An arginine on a strand of the target stands out in a site otherwise rich in acidic and nonpolar residues. The target is a PspA-associated domain-containing protein from the Terrabacteria group, possibly just one domain of it, and the binder is a nanobody.

Target sequence: MIIRLLGQGQFDVSEETVAALNELDAALQAAVDRGDELAFRQALGEMLVLVQERGHRLPDDYLGPSDLVLPPADATVEEVRALLGEEGLIPG

Starting nanobody: QLQLQESGPGLVKPSETLSLTCTVSGGSINIVRSAWGWIRQPPGKGLEWIGDIYFFGYTDYNPSLENRVTISVDTSKNQFSLKLSSVTAADTAVYYCARQSFMTPNSPPSMVRGQGTLVTVSS

Predicted starting complex, target first:
Amino acid sequence: MIIRLLGQGQFDVSEETVAALNELDAALQAAVDRGDELAFRQALGEMLVLVQERGHRLPDDYLGPSDLVLPPADATVEEVRALLGEEGLIPG
Amino acid sequence: QLQLQESGPGLVKPSETLSLTCTVSGGSINIVRSAWGWIRQPPGKGLEWIGDIYFFGYTDYNPSLENRVTISVDTSKNQFSLKLSSVTAADTAVYYCARQSFMTPNSPPSMVRGQGTLVTVSS
């Protein structure tokens, strides 16, 4: 799965990493639904760190499309709520 | 069906700004669920990614071009644009606008691209 982190590039992530992201995505959705800003910030930050640390960064000139794009660390609860829809950030 | 059409001057003088517009028809620009961007192909060379604009106006640019590139969107006109400053002969290329749709449970990621427009940088 290819995930873009805005300002950082594209990362190839394993199925195991996607499974961990799905757990964090569920935590993110719950935090947004209840307006828990601390839990929201923590879940989003952990998702971004997980991709950075476990992903394999692709070359800057790679032209393949991204499967997903994650919001940046400073995205607001309102912005992320608009992205989530019924399925969250990670389809699955 | 969604269609993308590039427009703008075919000839640009060195040191000036290359400015192109992509007009989207057959659908709306949905910046939340898609990325909208530009690629180019210099004569005799492969495709080169220029950049995309994402949800909430976030942009991501090819690092080799980022100091000279601006991509913006005008949802009221259903258009997005490219400005590439300080052009040289090396910026002569066919320029394509494109939309990339992200993966959903029901759809793989996809790409729709315009027919391309040649821009020549010459005195």

Every structure and outcome here is computed, with a prediction of the interface settling each comparison in place of an experiment. Numbering is sequential along each chain, without an antibody scheme.

That arginine, target Arg4, meets the nanobody's Trp49, Tyr54 and Asp60. The CDR2 loop also reaches a target helix bearing Glu79, Ala82 and Leu83, while CDR3 lies along the target loop around Asp67. All mutations are in the nanobody, and each design is built on and compared with the current lead, initially the starting sequence.

Phe56 in CDR2 rests against the target's Glu79, Ala82 and Leu83. What happens when F56G removes its side chain?

Result: By the model, binding is about as likely as before. Glycine only grazes target Glu79, which suggests that the ring brings little net benefit.

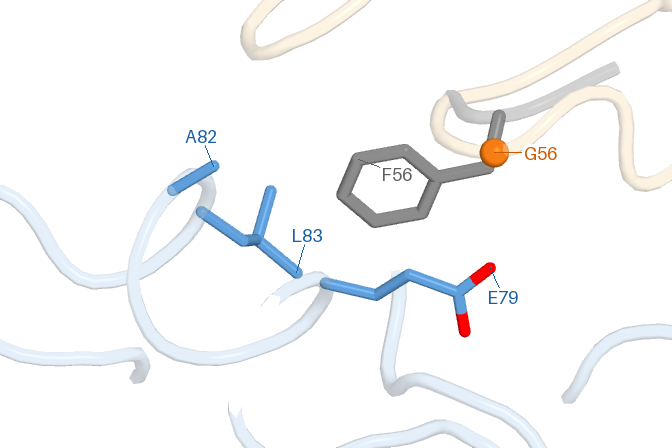
F56G beside target Glu79, Ala82 and Leu83, with the old side chain gray, the new one orange and target residues blue. Throughout, dashed lines are the polar contacts of just the one model drawn; the text follows the consensus of the predictions, so the two can differ.

Phe55 in CDR2 contacts target Val69, Pro71 and Leu83, while Pro109 in CDR3 skims Ser66 and Asp67. How does F55I/P109Y fare?

Result: This design is far less likely to bind, by the model, which cannot place it reliably. Losing one ring or adding the other could be responsible.

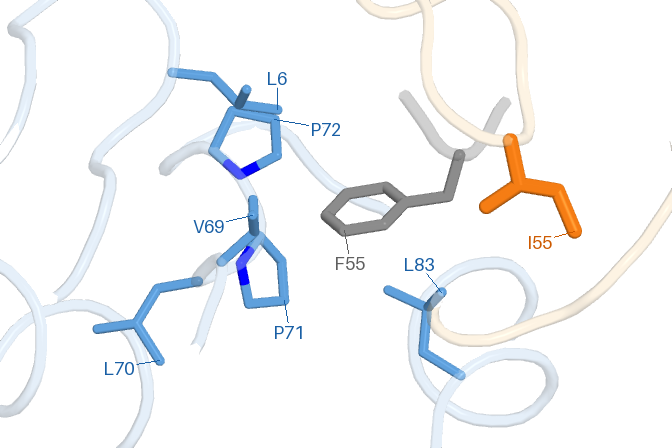
F55I near target Val69, Pro71 and Leu83.

In CDR3, Phe102 lies against target Asp67 and Val69, and Thr104 just reaches Glu87 and Pro91. What does F102R/T104Y do?

Result: Predicted binding becomes much less likely, with no dependable pose. Arginine may be a poor substitute for a ring beside valine, though the two mutations are not separated.

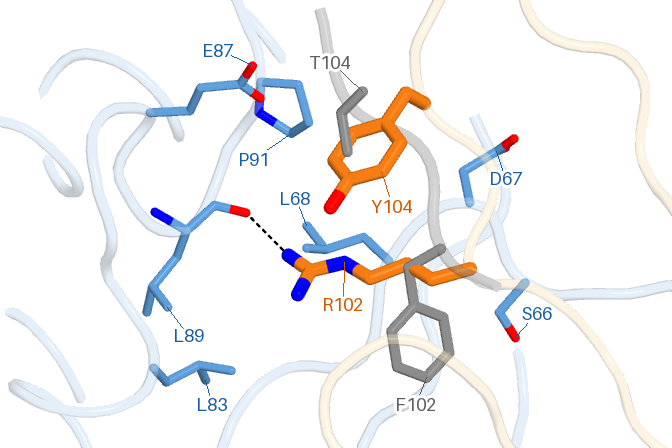
F102R/T104Y among target Asp67, Leu68, Glu87 and Pro91.

What if F56K puts a positive charge where the binder's ring meets target Glu79, Ala82 and Leu83?

Result: The model rates binding far less likely and leaves the arrangement uncertain. Despite the nearby glutamate, a long charged side chain may sit badly against the helix's nonpolar residues.

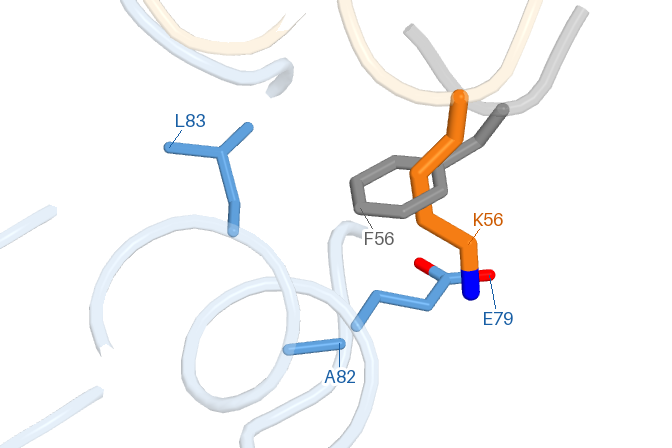
F56K with target Glu79, Ala82 and Leu83.

The binder's Asp60, in CDR2, forms a salt bridge with target Arg4 and touches Leu6. What follows from F56N/D60N, which also replaces the ring facing the helix?

Result: Binding is much less likely in the prediction, and no pose is trustworthy. Neutral asparagine cannot keep the salt bridge, a plausible cost, but position 56 may contribute too.

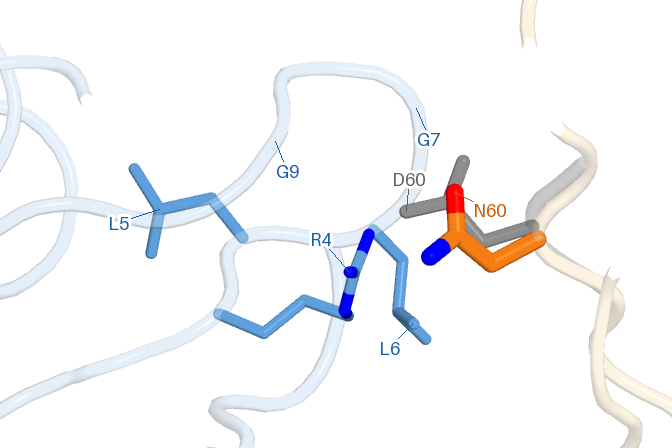
D60N, laid onto the earlier design's pose, near target Arg4, Leu6 and Gly7.

Tyr54 in CDR2 hydrogen-bonds to target Arg4 and contacts Leu6 and Val69; its neighbor Phe55 meets Val69, Pro71 and Leu83. How does Y54A/F55Y compare?

Result: It is less likely to bind, by the model, and its placement is unclear. Alanine may leave a gap by target Arg4, while the added hydroxyl at 55 may not suit nonpolar surroundings.

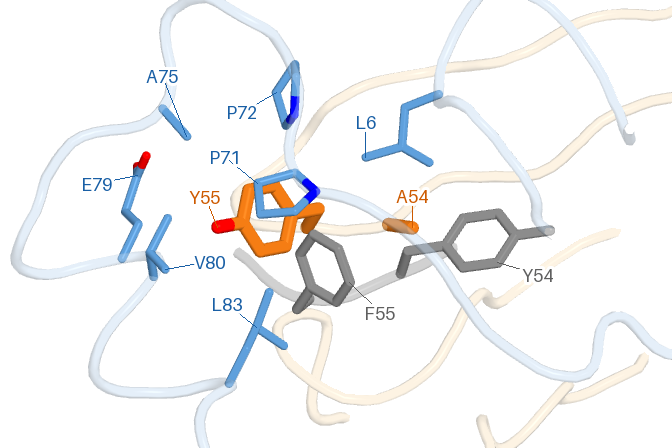
Y54A/F55Y near target Leu6, Pro71 and Leu83.

What does Y54D do, exchanging the tyrosine on target Arg4, Leu6 and Val69 for an acid?

Result: The modelled chance of binding falls steeply, and no firm pose emerges. A charge complementary to arginine apparently cannot replace the tyrosine's reach and broad packing surface.

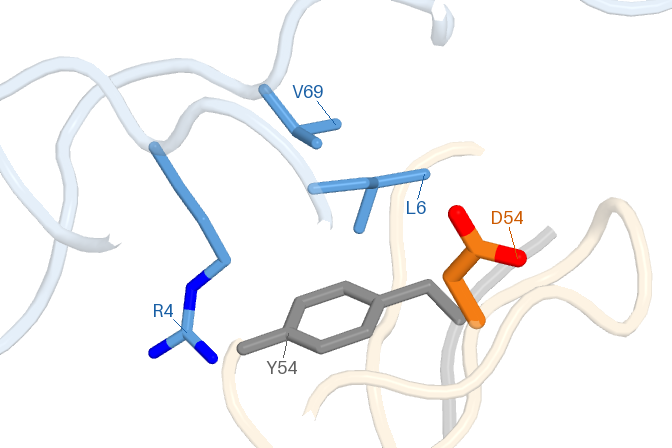
Y54D with target Arg4, Leu6 and Val69.

F56K/D60N changes both the ring against the target helix and the acid paired with target Arg4. Where does it rank?

Result: The model finds it less likely to bind than the current lead. The drop is smaller than with F56K alone, and without a reliable structure the contacts cannot say why.

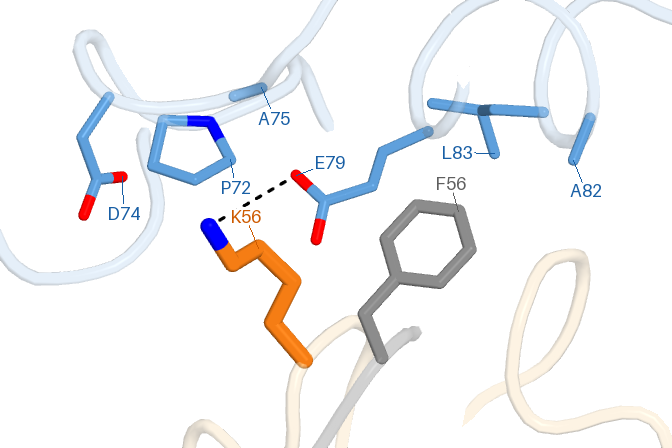
F56K near target Asp74, Glu79, Ala82 and Leu83.

Gln100 in CDR3 leans on target Pro65. What is the effect of Q100F?

Result: The predicted likelihood of binding hardly moves. An aromatic ring can stack on proline, but this one makes only glancing contact with target Pro65.

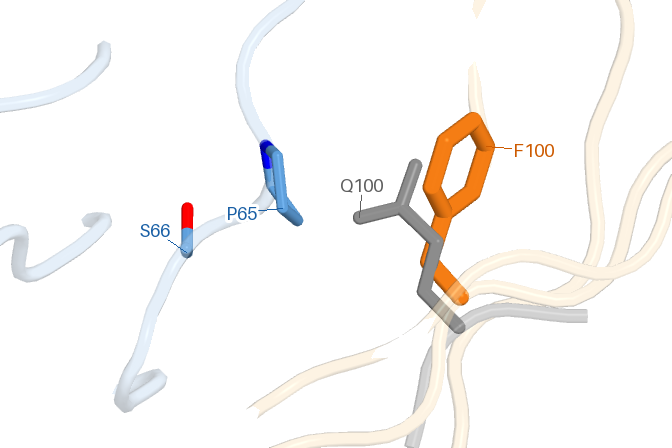
Q100F beside target Pro65 and Ser66.

What happens when F56A trims the ring on target Glu79, Ala82 and Leu83 to a methyl group?

Result: This design is more likely to bind, by the model, and becomes the current lead. Ala56 keeps contact with target Glu79. Elsewhere, binder Met103 trades target Pro91 for Leu68, and binder Phe55 loses Val69. A methyl may fit more easily than a ring while giving packing and backbone restraint that glycine lacks.

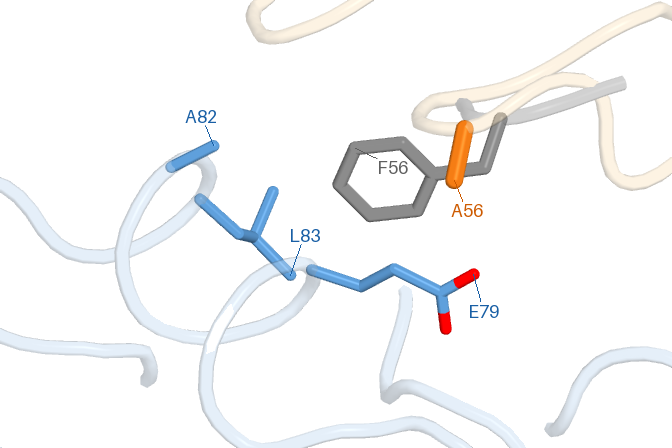
F56A against target Glu79, Ala82 and Leu83.

Tyr58 in CDR2 contacts target Leu6 and Pro72 and hydrogen-bonds to Glu79. Binder Phe102 now covers target Asp67, Leu68 and Val69. How does Y58I/F102A fare?

Result: Binding is far less likely, according to the model, which settles on no clear pose. Removing two rings and a hydroxyl probably costs too much contact, though each mutation's share is unknown.

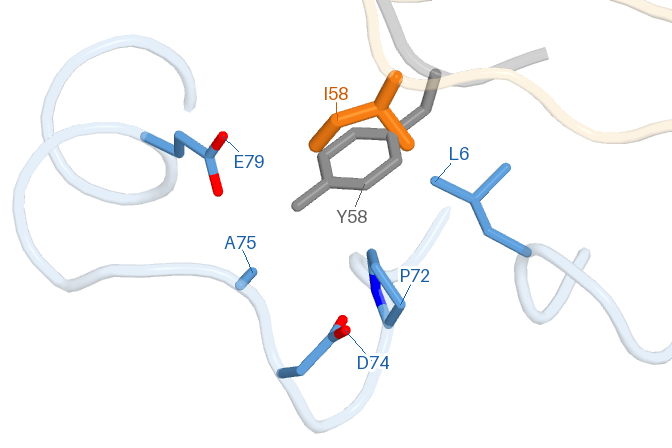
Y58I near target Leu6, Pro72 and Glu79.

In CDR3, Met103 touches target Met1, Asp67 and Leu68 and pairs backbone to backbone with Asp67; Pro105 rests on target Glu87 and Pro91. What does M103R/P105R do?

Result: The model makes binding more likely, and both mutations join F56A in the current lead. Arg103 keeps the backbone hydrogen bond, adds a salt bridge to target Asp67 and touches Pro91. Arg105 makes a backbone hydrogen bond with target Glu87, and binder Phe55 regains Val69. Positive charge probably suits these acidic loops.

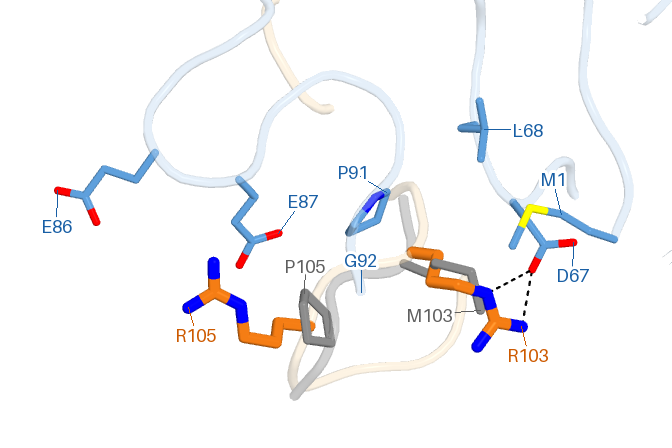
M103R/P105R among target Asp67, Glu86, Glu87 and Pro91.

In CDR1, Ile31 has no lasting target contact and Val32 touches target Leu83. How does I31L/V32I compare?

Result: More likely to bind, by the model, it takes over as the current lead. Ile32 reaches both Ala82 and Leu83 of the target, although binder Arg33 loses a hydrogen bond to the Leu83 backbone. Leu31 still has no steady partner, so the larger side chain at 32 is the likelier, but unproven, cause.

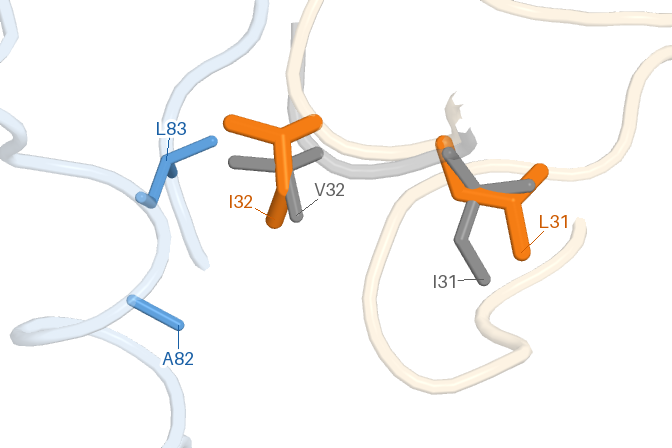
I31L/V32I beside target Ala82 and Leu83.

Binder Leu31 has no regular contact, while Arg103 pairs with target Asp67 and touches Pro91. What follows from L31F/R103M?

Result: Predicted binding is less likely. Met103 keeps the backbone bond and contacts target Met1, Asp67, Leu68 and Pro91, but the salt bridge is gone. Phe31 brushes target Leu83, binder Ile32 leaves the helix, and framework Leu47 loses target Leu63. These losses seem to outweigh gains that include a salt bridge from binder Arg33 to target Glu87.

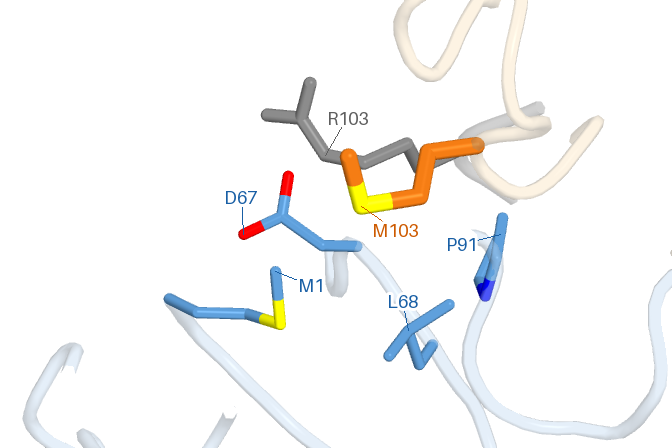
R103M with target Met1, Asp67, Leu68 and Pro91.

Binder Gln100 now only skims target Pro65 and Ser66. What does Q100E/R103L do, given that it also replaces the arginine paired with target Asp67?

Result: By the model, this design is less likely to bind. Glu100 contacts target Pro65 and hydrogen-bonds to the Ser66 backbone, while binder Pro109 loses Pro65. Leu103 retains the backbone bond without the salt bridge. Both designs that replace Arg103 point to the value of its charge, though neither isolates it.

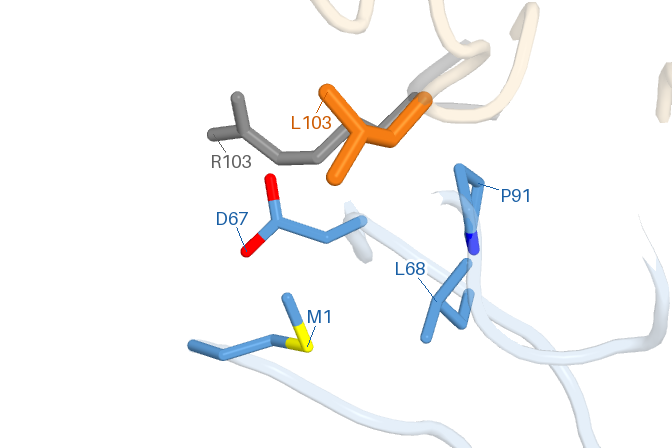
R103L with target Met1, Asp67, Leu68 and Pro91.

Binder Phe55 sits on target Val69, Pro71 and Leu83, and Ala56 on Glu79. How does F55A/A56S fare?

Result: The computed likelihood of binding drops. Ser56 still meets target Glu79, but Ala55 touches only Ala82 and Leu83. Binder Ile32 loses its helix contacts, and Tyr54 its packing against target Arg4. The ring at 55 may help seat its neighbors, although serine could share the blame.

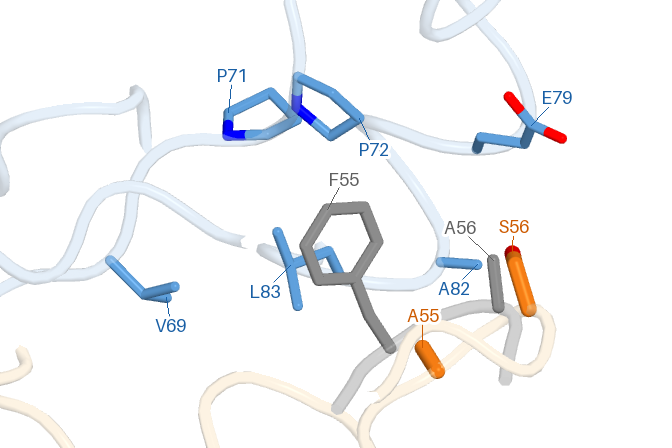
F55A/A56S near target Val69, Pro71, Glu79 and Leu83.

Binder Ile32 contacts target Ala82 and Leu83, and Pro109 now rests on target Pro65 and Asp67. What happens with I32T/P109I?

Result: The model judges it far less likely to bind. Thr32 keeps only target Leu83, while Ile109 has the same partners as proline. Added polarity at 32 or a looser CDR3 could matter, but the contacts do not explain so large a fall.

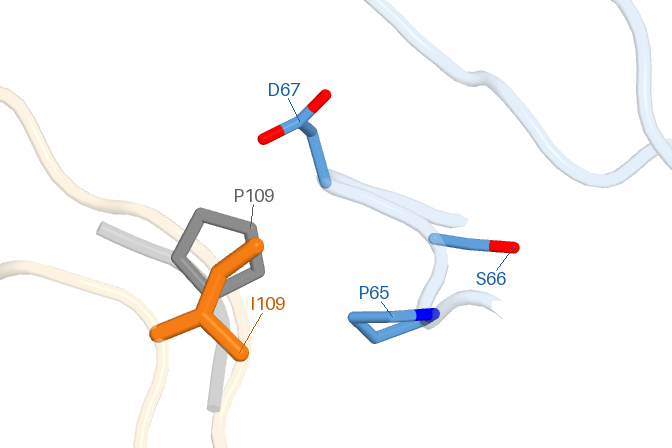
P109I beside target Pro65, Ser66 and Asp67.

What if F102Y adds a hydroxyl to the ring covering target Asp67, Leu68 and Val69?

Result: Binding is about equally likely in the model, so Phe102 stays. Tyrosine meets the same residues, suggesting that the ring does the work.

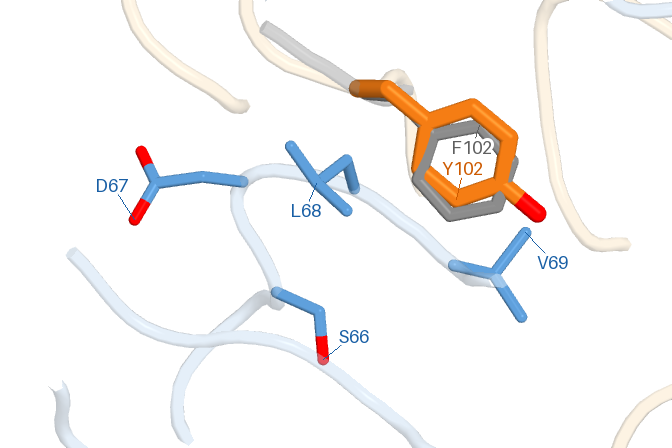
F102Y against target Asp67, Leu68 and Val69.

I32V/P109A shrinks the residue on target Ala82 and Leu83 and the one on Pro65 and Asp67. Where does it rank?

Result: It is about as likely to bind, by the model, and the current lead stands. Val32 keeps target Leu83, Ala109 keeps Pro65, and binder Gln100 gains Ser66. Binder Arg103 loses its salt bridge, so neither that bond nor the proline appears indispensable.

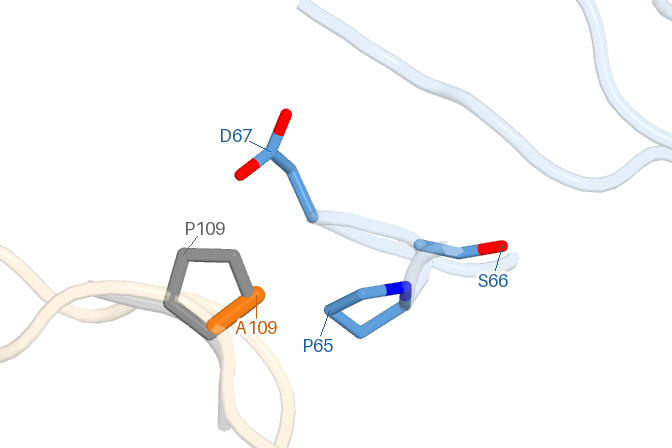
P109A beside target Pro65, Ser66 and Asp67.

The best design overall carries I31L/V32I/F56A/M103R/P105R. By the model it is far more likely to bind than the start, and its interface is predicted with confidence.

Final nanobody: QLQLQESGPGLVKPSETLSLTCTVSGGSINLIRSAWGWIRQPPGKGLEWIGDIYFAGYTDYNPSLENRVTISVDTSKNQFSLKLSSVTAADTAVYYCARQSFRTRNSPPSMVRGQGTLVTVSS

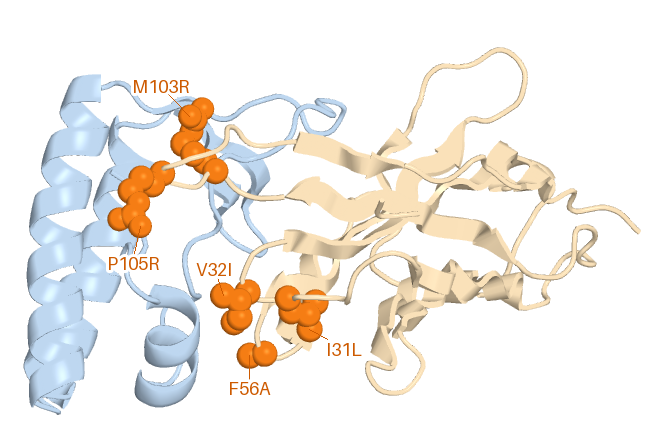
The final complex, with the target pale blue, the binder pale orange and side chains that differ from the start as orange spheres.

The predictions favor an aromatic core on the binder: Tyr54 against target Arg4, Phe55 on Val69, Pro71 and Leu83, Tyr58 hydrogen-bonded to Glu79, and phenylalanine or tyrosine at 102 over Asp67 to Val69. Complementary charges surround it in the final model, with binder Asp60 forming a salt bridge to target Arg4, Arg103 to target Asp67, and Arg105 to target Glu87. Against the target helix, they favor alanine at binder position 56 and a branched nonpolar residue, isoleucine or valine, at 32.

The clearest things to avoid, by the model, are aspartate at 54 and lysine at 56. Designs that strip the other core rings, neutralize binder positions 60 or 103, or combine threonine at 32 with isoleucine at 109 are also predicted less likely to bind, though that evidence comes from paired mutations.